# Reading an antibody interface on a WYL domain-containing protein

The starting design is an antibody Fv set against a helical stretch of an Asticcacaulis WYL domain-containing protein and the strands and loops nearby. All structures and outcomes here come from computational prediction, not from experiment.

Target sequence: MAEAPQASSTRNVEHEQALCQAIIAGVQVILRYEDGKNERTFEPFAVYYTAKDRSRVSVSGVQVRDSAKPIGPSTPQAFDVAKITRITITSKKFKPDPRFTPTDRLYANGIICYAKV

Starting design: VH: QVQLVQSGAEVKKPGASVKVSCKASGYTFTKRPIHWVRQAPGQGLEWMGTISPKYNYTNYAQKFQGRVSMTRDTSTSTVYMELSSLRYEDTAVYYCARGLDYDEGYYTGGDLFALAYWGQGTLVTVSS VL: QSVLTQPASVSGSPGQSITISCTGTSSDVGNLDFVSWYQQHPGKAPKLMIYEVSKRPSGVSSRFSGSKSGNTASLTISGLQAEDEADYYCFSIVQGEGGVFGGGTKLTVL

In silico complex, binder last:
Amino acid sequence: MAEAPQASSTRNVEHEQALCQAIIAGVQVILRYEDGKNERTFEPFAVYYTAKDRSRVSVSGVQVRDSAKPIGPSTPQAFDVAKITRITITSKKFKPDPRFTPTDRLYANGIICYAKV
Amino acid sequence: QVQLVQSGAEVKKPGASVKVSCKASGYTFTKRPIHWVRQAPGQGLEWMGTISPKYNYTNYAQKFQGRVSMTRDTSTSTVYMELSSLRYEDTAVYYCARGLDYDEGYYTGGDLFALAYWGQGTLVTVSS
Amino acid sequence: QSVLTQPASVSGSPGQSITISCTGTSSDVGNLDFVSWYQQHPGKAPKLMIYEVSKRPSGVSSRFSGSKSGNTASLTISGLQAEDEADYYCFSIVQGEGGVFGGGTKLTVL
Repeated sequence: MAEAPQASSTRNVEHEQALCQAIIAGVQVILRYEDGKNERTFEPFAVYYTAKDRSRVSVSGVQVRDSAKPIGPSTPQAFDVAKITRITITSKKFKPDPRFTPTDRLYANGIICYAKV
Repeated sequence: QVQLVQSGAEVKKPGASVKVSCKASGYTFTKRPIHWVRQAPGQGLEWMGTISPKYNYTNYAQKFQGRVSMTRDTSTSTVYMELSSLRYEDTAVYYCARGLDYDEGYYTGGDLFALAYWGQGTLVTVSS
Repeated sequence: QSVLTQPASVSGSPGQSITISCTGTSSDVGNLDFVSWYQQHPGKAPKLMIYEVSKRPSGVSSRFSGSKSGNTASLTISGLQAEDEADYYCFSIVQGEGGVFGGGTKLTVL
């Protein structure tokens, strides 16, 4: 049996930084997640730790499109950054949803970067 | 050692374009964005934009949108800044810069904009 | 584009402390958490002195310190020396725009 790569034990710092760049610039990203080939258009809010030992990092925000689905309402979403397989940073500006706050309990283990509203 | 080495001085006429290169060494080129900053004689620093070589992602300051183009060649670890429709006011020293090294276990997005490494500067003179 | 306001000049005598201010707006005040400060001597590239408001990179004297209050970041130089005479720039990230420099402050050591 091939040894499964420990993507979750090895953070993808390049993806974390790309998401932070997008957050700072206020632009949408397109990402693929896990085994999916569908492209998700995502408006990132925060890159943050999901473990106290800083071994796990997620990105929160709003998914505004899924290429495998008809156009529908935007949904809040979080992704484990280590499980993101592709990121495209676009030039499409967006305004952060004001319901997102950096003091939310979701971010209790710390924030790497976030969109200030 | 991180080094950023820029192309030499240029003299251009108004309406022309200039392309300045910045060759990076001493780190993994694709892992860090490169910024461009200019300084007109006797004036302050002005951020022009950034390029992320891995993603070929660019973000330009509003003032330069439509006139600036940043590109890269990963095979030579080189970024380029091209400024078109040059005016006398574009006479300046143009710098490339890279953000500070970061601790893999702890960093913020601010590291990317904490410009610790600078090229030597390239003087571009626009004159008739 | 956003503007960070610095005084045009400041002066002090050797051994004194001086402070250079950098004022943003409420839409970028919390964003001054990414404030950095640069020293530039004539004819030279800028040198990073402070980042993330108050952190010093390796090799920068502890005489240089940074702080923030409200919409204003500050660079403080204690024990002023002749070599500190230079231009000083603040730099910040502006949400949705990218980076922006302050106008610069000329420090004169009398």

Residues are numbered sequentially along each chain, not by an antibody numbering scheme. Binder residues are marked heavy or light.

Heavy CDR-H2 meets target E14, H15, A18 and Q21 on the helix and I89 on a strand. Heavy CDR-H3 reaches target V13, Q17, I24 and Y49, among others, while the light chain gathers around target I24 and K116.

## Mutant 1

Problem: Heavy G109, in CDR-H3, only grazes target C20, I24, I112 and C113. What does G109Q do?

Solution: Computed binding is about the same, so the starting design remains the running best. The glutamine lies against target C113, pairs backbone to backbone with I112 and hydrogen-bonds to the Y114 backbone. There seems to be room here, but these contacts bring no clear gain.

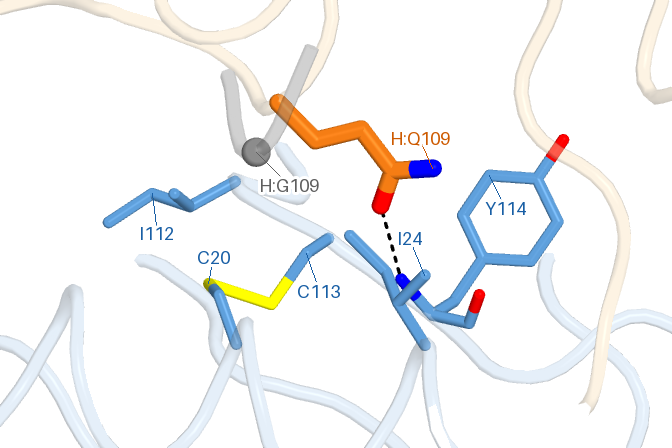
Heavy G109Q near target C20, I24, I112, C113 and Y114, with the old side chain gray, the new one orange and target residues blue. Here and below, any dashes link polar atoms that lie close in one sampled model; the description keeps to bonds found in a majority of the models.

## Mutant 2

Problem: Heavy Y57, in CDR-H2, rests on target I89. How does Y57L compare?

Solution: The mutant scores level with the running best and is set aside. Leucine keeps target I89 and adds Q21, while light Q95 and G96 lose hydrogen bonds to the target. The gains and losses may cancel.

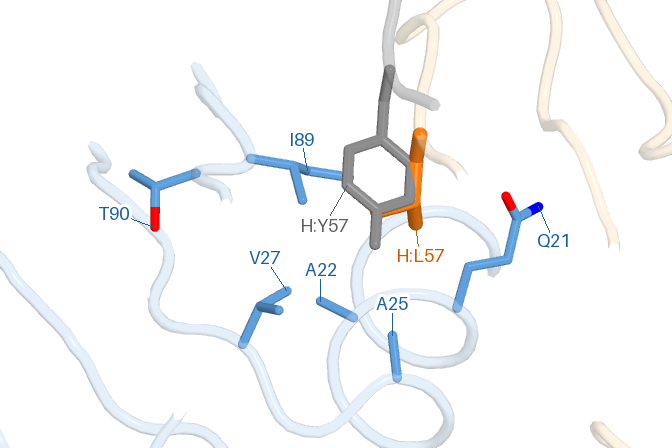
Heavy Y57L with target Q21, A22, A25, V27, I89 and T90.

## Mutant 3

Problem: Heavy Y55, in CDR-H2, lies against target H15, A18 and I89 and hydrogen-bonds to the E14 backbone. Heavy G109 skims the target, and light V94, in CDR-L3, brushes target I24. What follows from heavy Y55R and G109S with light V94T?

Solution: The modelled interface deteriorates sharply, and the set is dropped. No reliable pose emerges. Putting charged arginine against nonpolar target A18 and I89 is a plausible cause, but no replacement is tested alone.

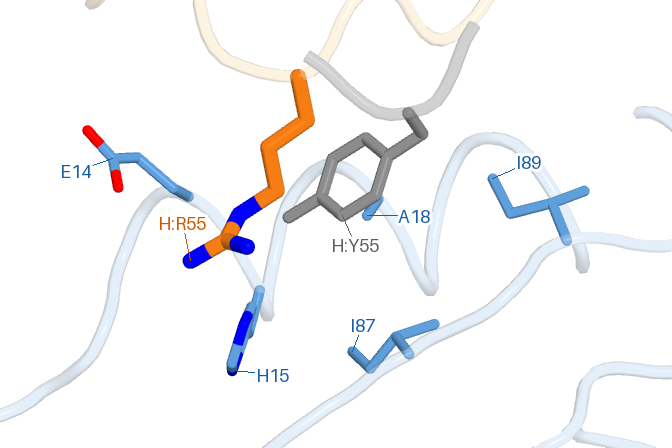
Heavy Y55R with target E14, H15, A18, I87 and I89.

## Mutant 4

Problem: Heavy L112, in CDR-H3, leans on target Q17. What is the effect of L112N?

Solution: It is expected neither to help nor to hurt, and is not kept. Asparagine scarcely reaches target Q17, while heavy Y106 gains contact with target Y49. The leucine's contact appears to contribute little.

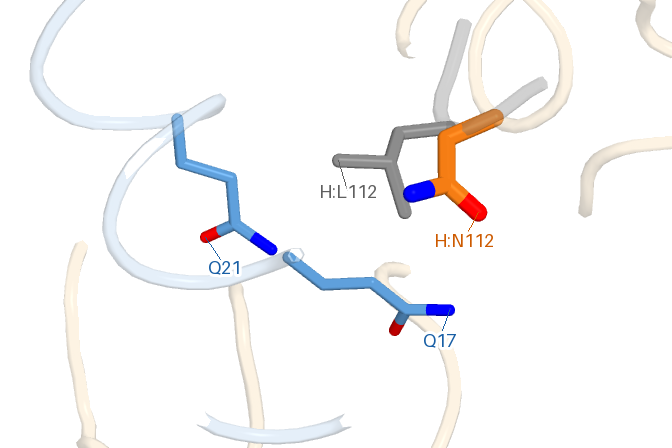
Heavy L112N beside target Q17 and Q21.

## Mutant 5

Problem: Heavy S52, in CDR-H2, hydrogen-bonds to target Q21. Heavy Y107, in CDR-H3, touches target V13 and I112 and hydrogen-bonds to E16. Light I93, in CDR-L3, sits on target I24. How do heavy S52L and Y107L with light I93F fare?

Solution: Computed binding goes up, and this becomes the running best. Heavy L52 covers target A18 and Q21. Heavy L107 keeps target V13 and I112, loses the E16 bond and forms a backbone hydrogen bond to Y49. Light F93 stays on target I24. Greater nonpolar coverage of the helix may explain the gain, though the credit cannot be divided.

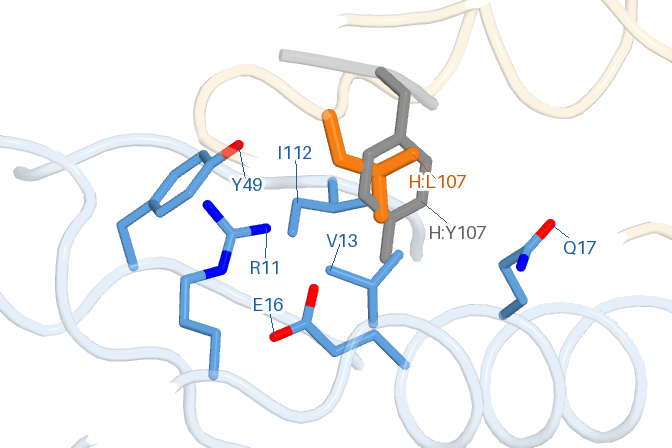
Heavy Y107L among target R11, V13, E16, Q17, Y49 and I112.

## Mutant 6

Problem: Heavy K54, in CDR-H2, lies against target E14. What happens with K54Y?

Solution: The mutant scores far below the running best and is discarded. The model cannot place it with confidence. A bulky, rigid ring may fit poorly beside the acidic target E14, but there are no contacts to confirm this.

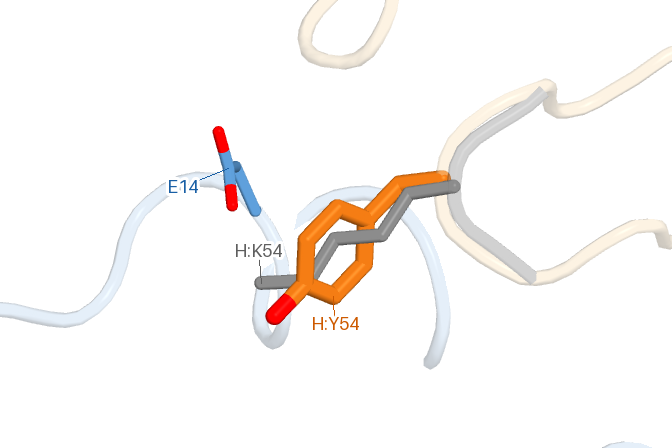
Heavy K54Y near target E14, with the mutant overlaid on the earlier design's pose.

## Mutant 7

Problem: Heavy Y57 touches target I89, and heavy T58 has no lasting contact. Heavy L107 meets target V13, I112 and Y49, and heavy L112 now meets target Q17 and C20. What comes of heavy Y57F, T58A, L107Y and L112F together?

Solution: The modelled interface improves greatly, and all these replacements carry forward. Heavy F57 spreads over target Q21, A25, V27 and I89, while heavy F112 lies on target Q17 and Q21. The restored heavy Y107 contacts target V13 and Q17, hydrogen-bonds to Q17, and uses its backbone to bond to R11 and Y49. Heavy A58 makes no lasting contact, but its neighbor N59 gains a hydrogen bond to target Q21.

Aromatic rings suit both nonpolar patches and the flat amides of glutamines, which may account for the gain. No single replacement is isolated.

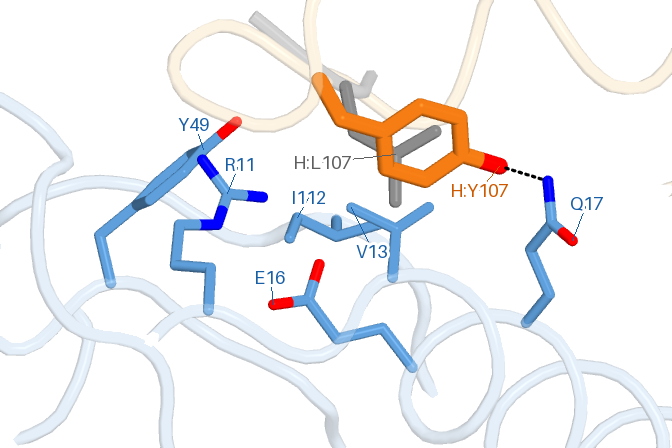
Heavy L107Y among target R11, V13, E16, Q17, Y49 and I112.

## Mutant 8

Problem: Heavy F113, in CDR-H3, initially touched target I24 but now has no persistent contact. What does F113W change?

Solution: The mutant scores above the running best and takes its place. Tryptophan just reaches target Q21 and I24. Its larger ring may fill space or support the loop, but such faint contacts do not explain the gain.

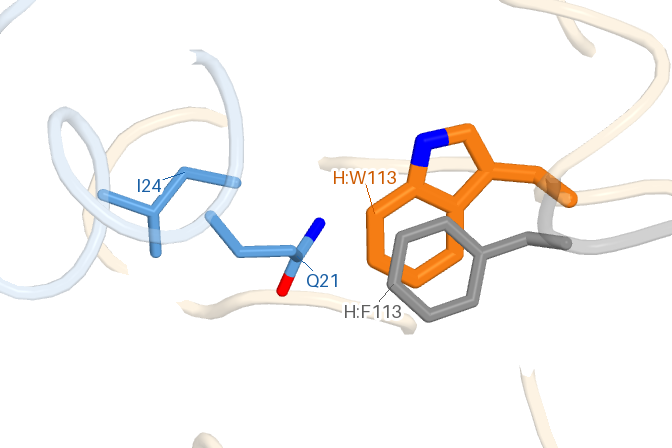
Heavy F113W near target Q21 and I24.

## Mutant 9

Problem: Heavy N59, in CDR-H2, hydrogen-bonds to the side chain and backbone of target Q21. How does the longer amide of N59Q perform?

Solution: The replacement is expected to hurt, so asparagine stays. Glutamine rests on target I24 and A25 and gives up the Q21 bonds. The extra carbon probably carries the amide out of position.

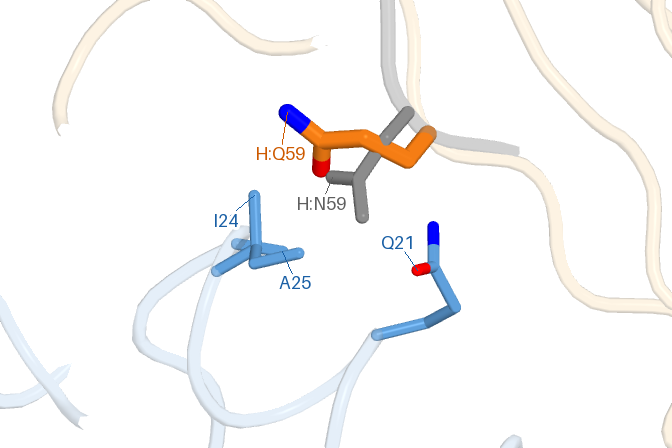
Heavy N59Q with target Q21, I24 and A25.

## Mutant 10

Problem: Heavy P33, in CDR-H1, grazes target Q17, and heavy Y55 covers target A18 and I89. In CDR-H3, heavy Y102 touches target V13, and heavy Y107 engages target R11, V13, Q17 and Y49. What results from heavy P33S, Y55N, Y102L and Y107F?

Solution: Computed binding goes down steeply, and the running best stands. No dependable pose is found. Lost aromatic surface, a missing hydroxyl or a loosened CDR-H1 could each contribute. As in mutant 3, heavy Y55 is replaced, but its role is not isolated.

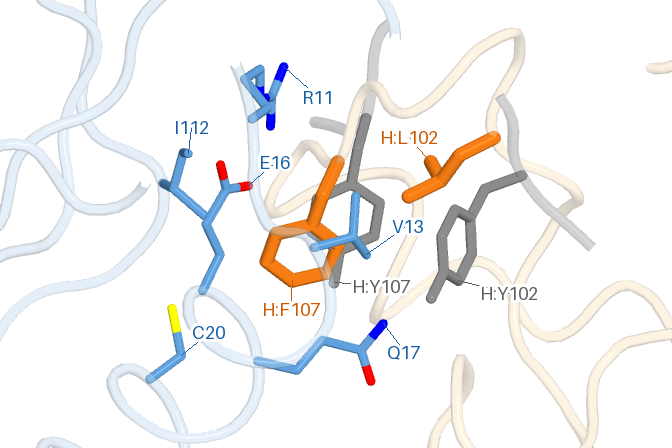
Heavy Y107F and Y102L with target R11, V13, E16, Q17, C20 and I112.

## Mutant 11

Problem: Heavy K54 now forms a salt bridge with target E14. What does K54Q do?

Solution: The modelled interface holds about steady, and lysine is retained. Glutamine only skims target E14, so the salt bridge seems dispensable. This suggests that mutant 6, though built on an earlier design, suffers more from tyrosine's shape than from lost charge.

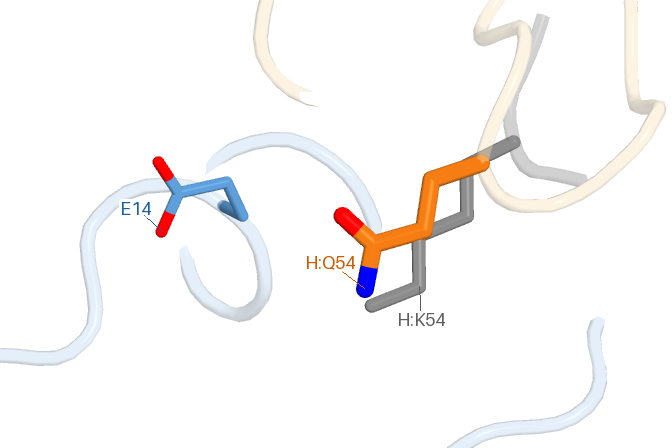
Heavy K54Q beside target E14.

## Mutant 12

Problem: Heavy N59 still hydrogen-bonds to target Q21. How does the similarly sized aspartate of N59D compare?

Solution: It scores far below the running best and is not adopted. Aspartate merely brushes target Q21, I24 and A25. Heavy Y107 also loses its bond to target Q17, although heavy Y102 gains one. Aspartate's side chain cannot donate a hydrogen bond and brings charge near nonpolar residues. With mutant 9, this suggests that both length and amide chemistry matter.

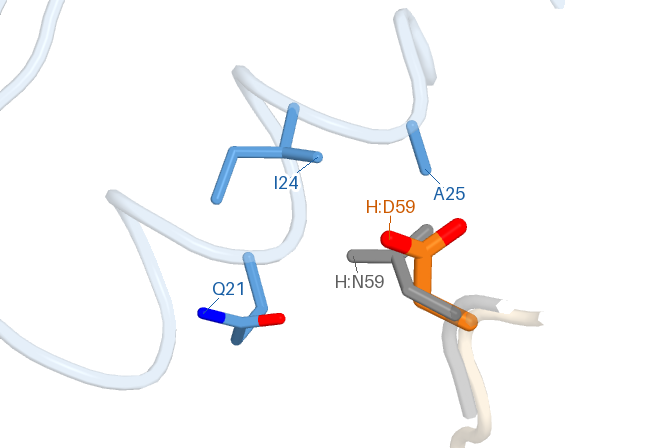
Heavy N59D with target Q21, I24 and A25.

## Mutant 13

Problem: Heavy F57 covers target Q21, A25, V27 and I89. In CDR-H3, heavy G105 grazes target R11 and R54, and heavy W113 grazes target Q21 and I24. What follows from heavy F57L, G105Q and W113H?

Solution: The modelled interface deteriorates markedly, and none of these is kept. The binder shifts, separating heavy L52 from target A18 and heavy K54 from target E14. Heavy L57 keeps target A25 and V27 but trades Q21 and I89 for S91. Heavy Q105 skims target V13, and heavy H113 has no stable contact. Smaller side chains at heavy 57 and 113 may seat the helix less well, or losing glycine may strain the loop.

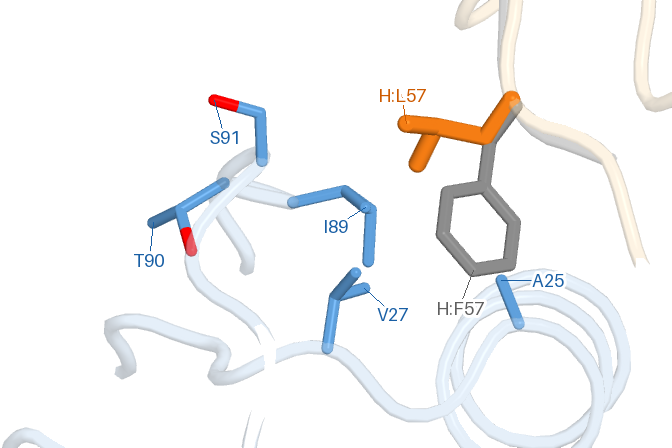
Heavy F57L with target A25, V27, I89, T90 and S91, the old binder overlaid on the new pose.

## Mutant 14

Problem: Heavy F112 lies across target Q17 and Q21. What is the effect of F112E?

Solution: Computed binding goes down, so phenylalanine stays. Glutamate hydrogen-bonds to target Q17, but the ring's packing disappears, as does the bond from heavy Y107 to that residue. Since leucine and asparagine perform alike here earlier, the loss probably reflects the missing ring or the added charge rather than polarity alone.

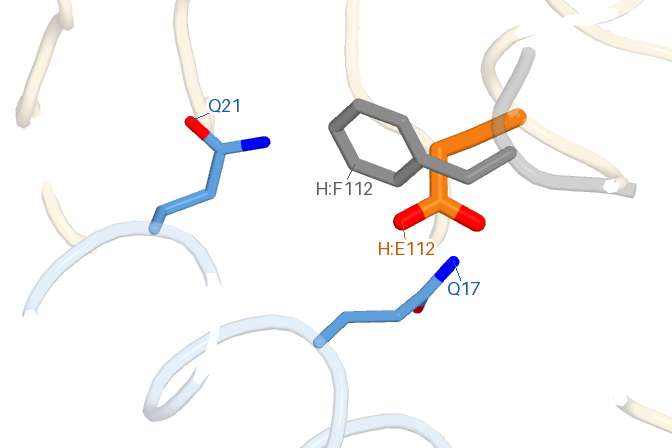
Heavy F112E beside target Q17 and Q21.

## What this target wants

The best design overall is mutant 8, which scores far above the start and has a confidently predicted interface. It carries heavy S52L, Y57F, T58A, L112F and F113W, plus light I93F.

Final design: VH: QVQLVQSGAEVKKPGASVKVSCKASGYTFTKRPIHWVRQAPGQGLEWMGTILPKYNFANYAQKFQGRVSMTRDTSTSTVYMELSSLRYEDTAVYYCARGLDYDEGYYTGGDFWALAYWGQGTLVTVSS VL: QSVLTQPASVSGSPGQSITISCTGTSSDVGNLDFVSWYQQHPGKAPKLMIYEVSKRPSGVSSRFSGSKSGNTASLTISGLQAEDEADYYCFSFVQGEGGVFGGGTKLTVL

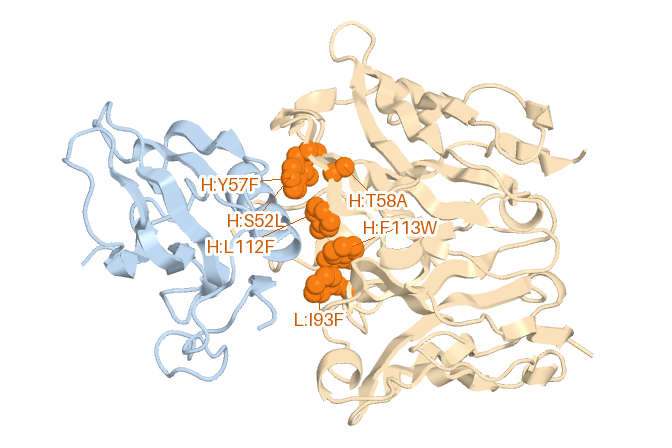
The whole final complex, with the target pale blue, the binder pale orange and side chains that differ from the start as orange spheres.

The predictions favor nonpolar and aromatic coverage of the target helix and neighboring I89. Heavy L52, Y55 and F57 cover target A18, Q21, A25, V27 and I89. Heavy Y102, Y107 and F112 cover target V13, Q17 and Q21, and light F93 meets target I24. Most of this evidence comes from grouped replacements.

Single replacements point to asparagine at heavy 59 for bonding to target Q21, tryptophan over phenylalanine at heavy 113, and phenylalanine over glutamate at heavy 112. Heavy 54 accepts lysine or glutamine.

The predictions argue against acidic side chains at heavy 59 and 112, a longer amide at heavy 59 and tyrosine at heavy 54. Less certainly, they also discourage replacing heavy Y55 with arginine or asparagine.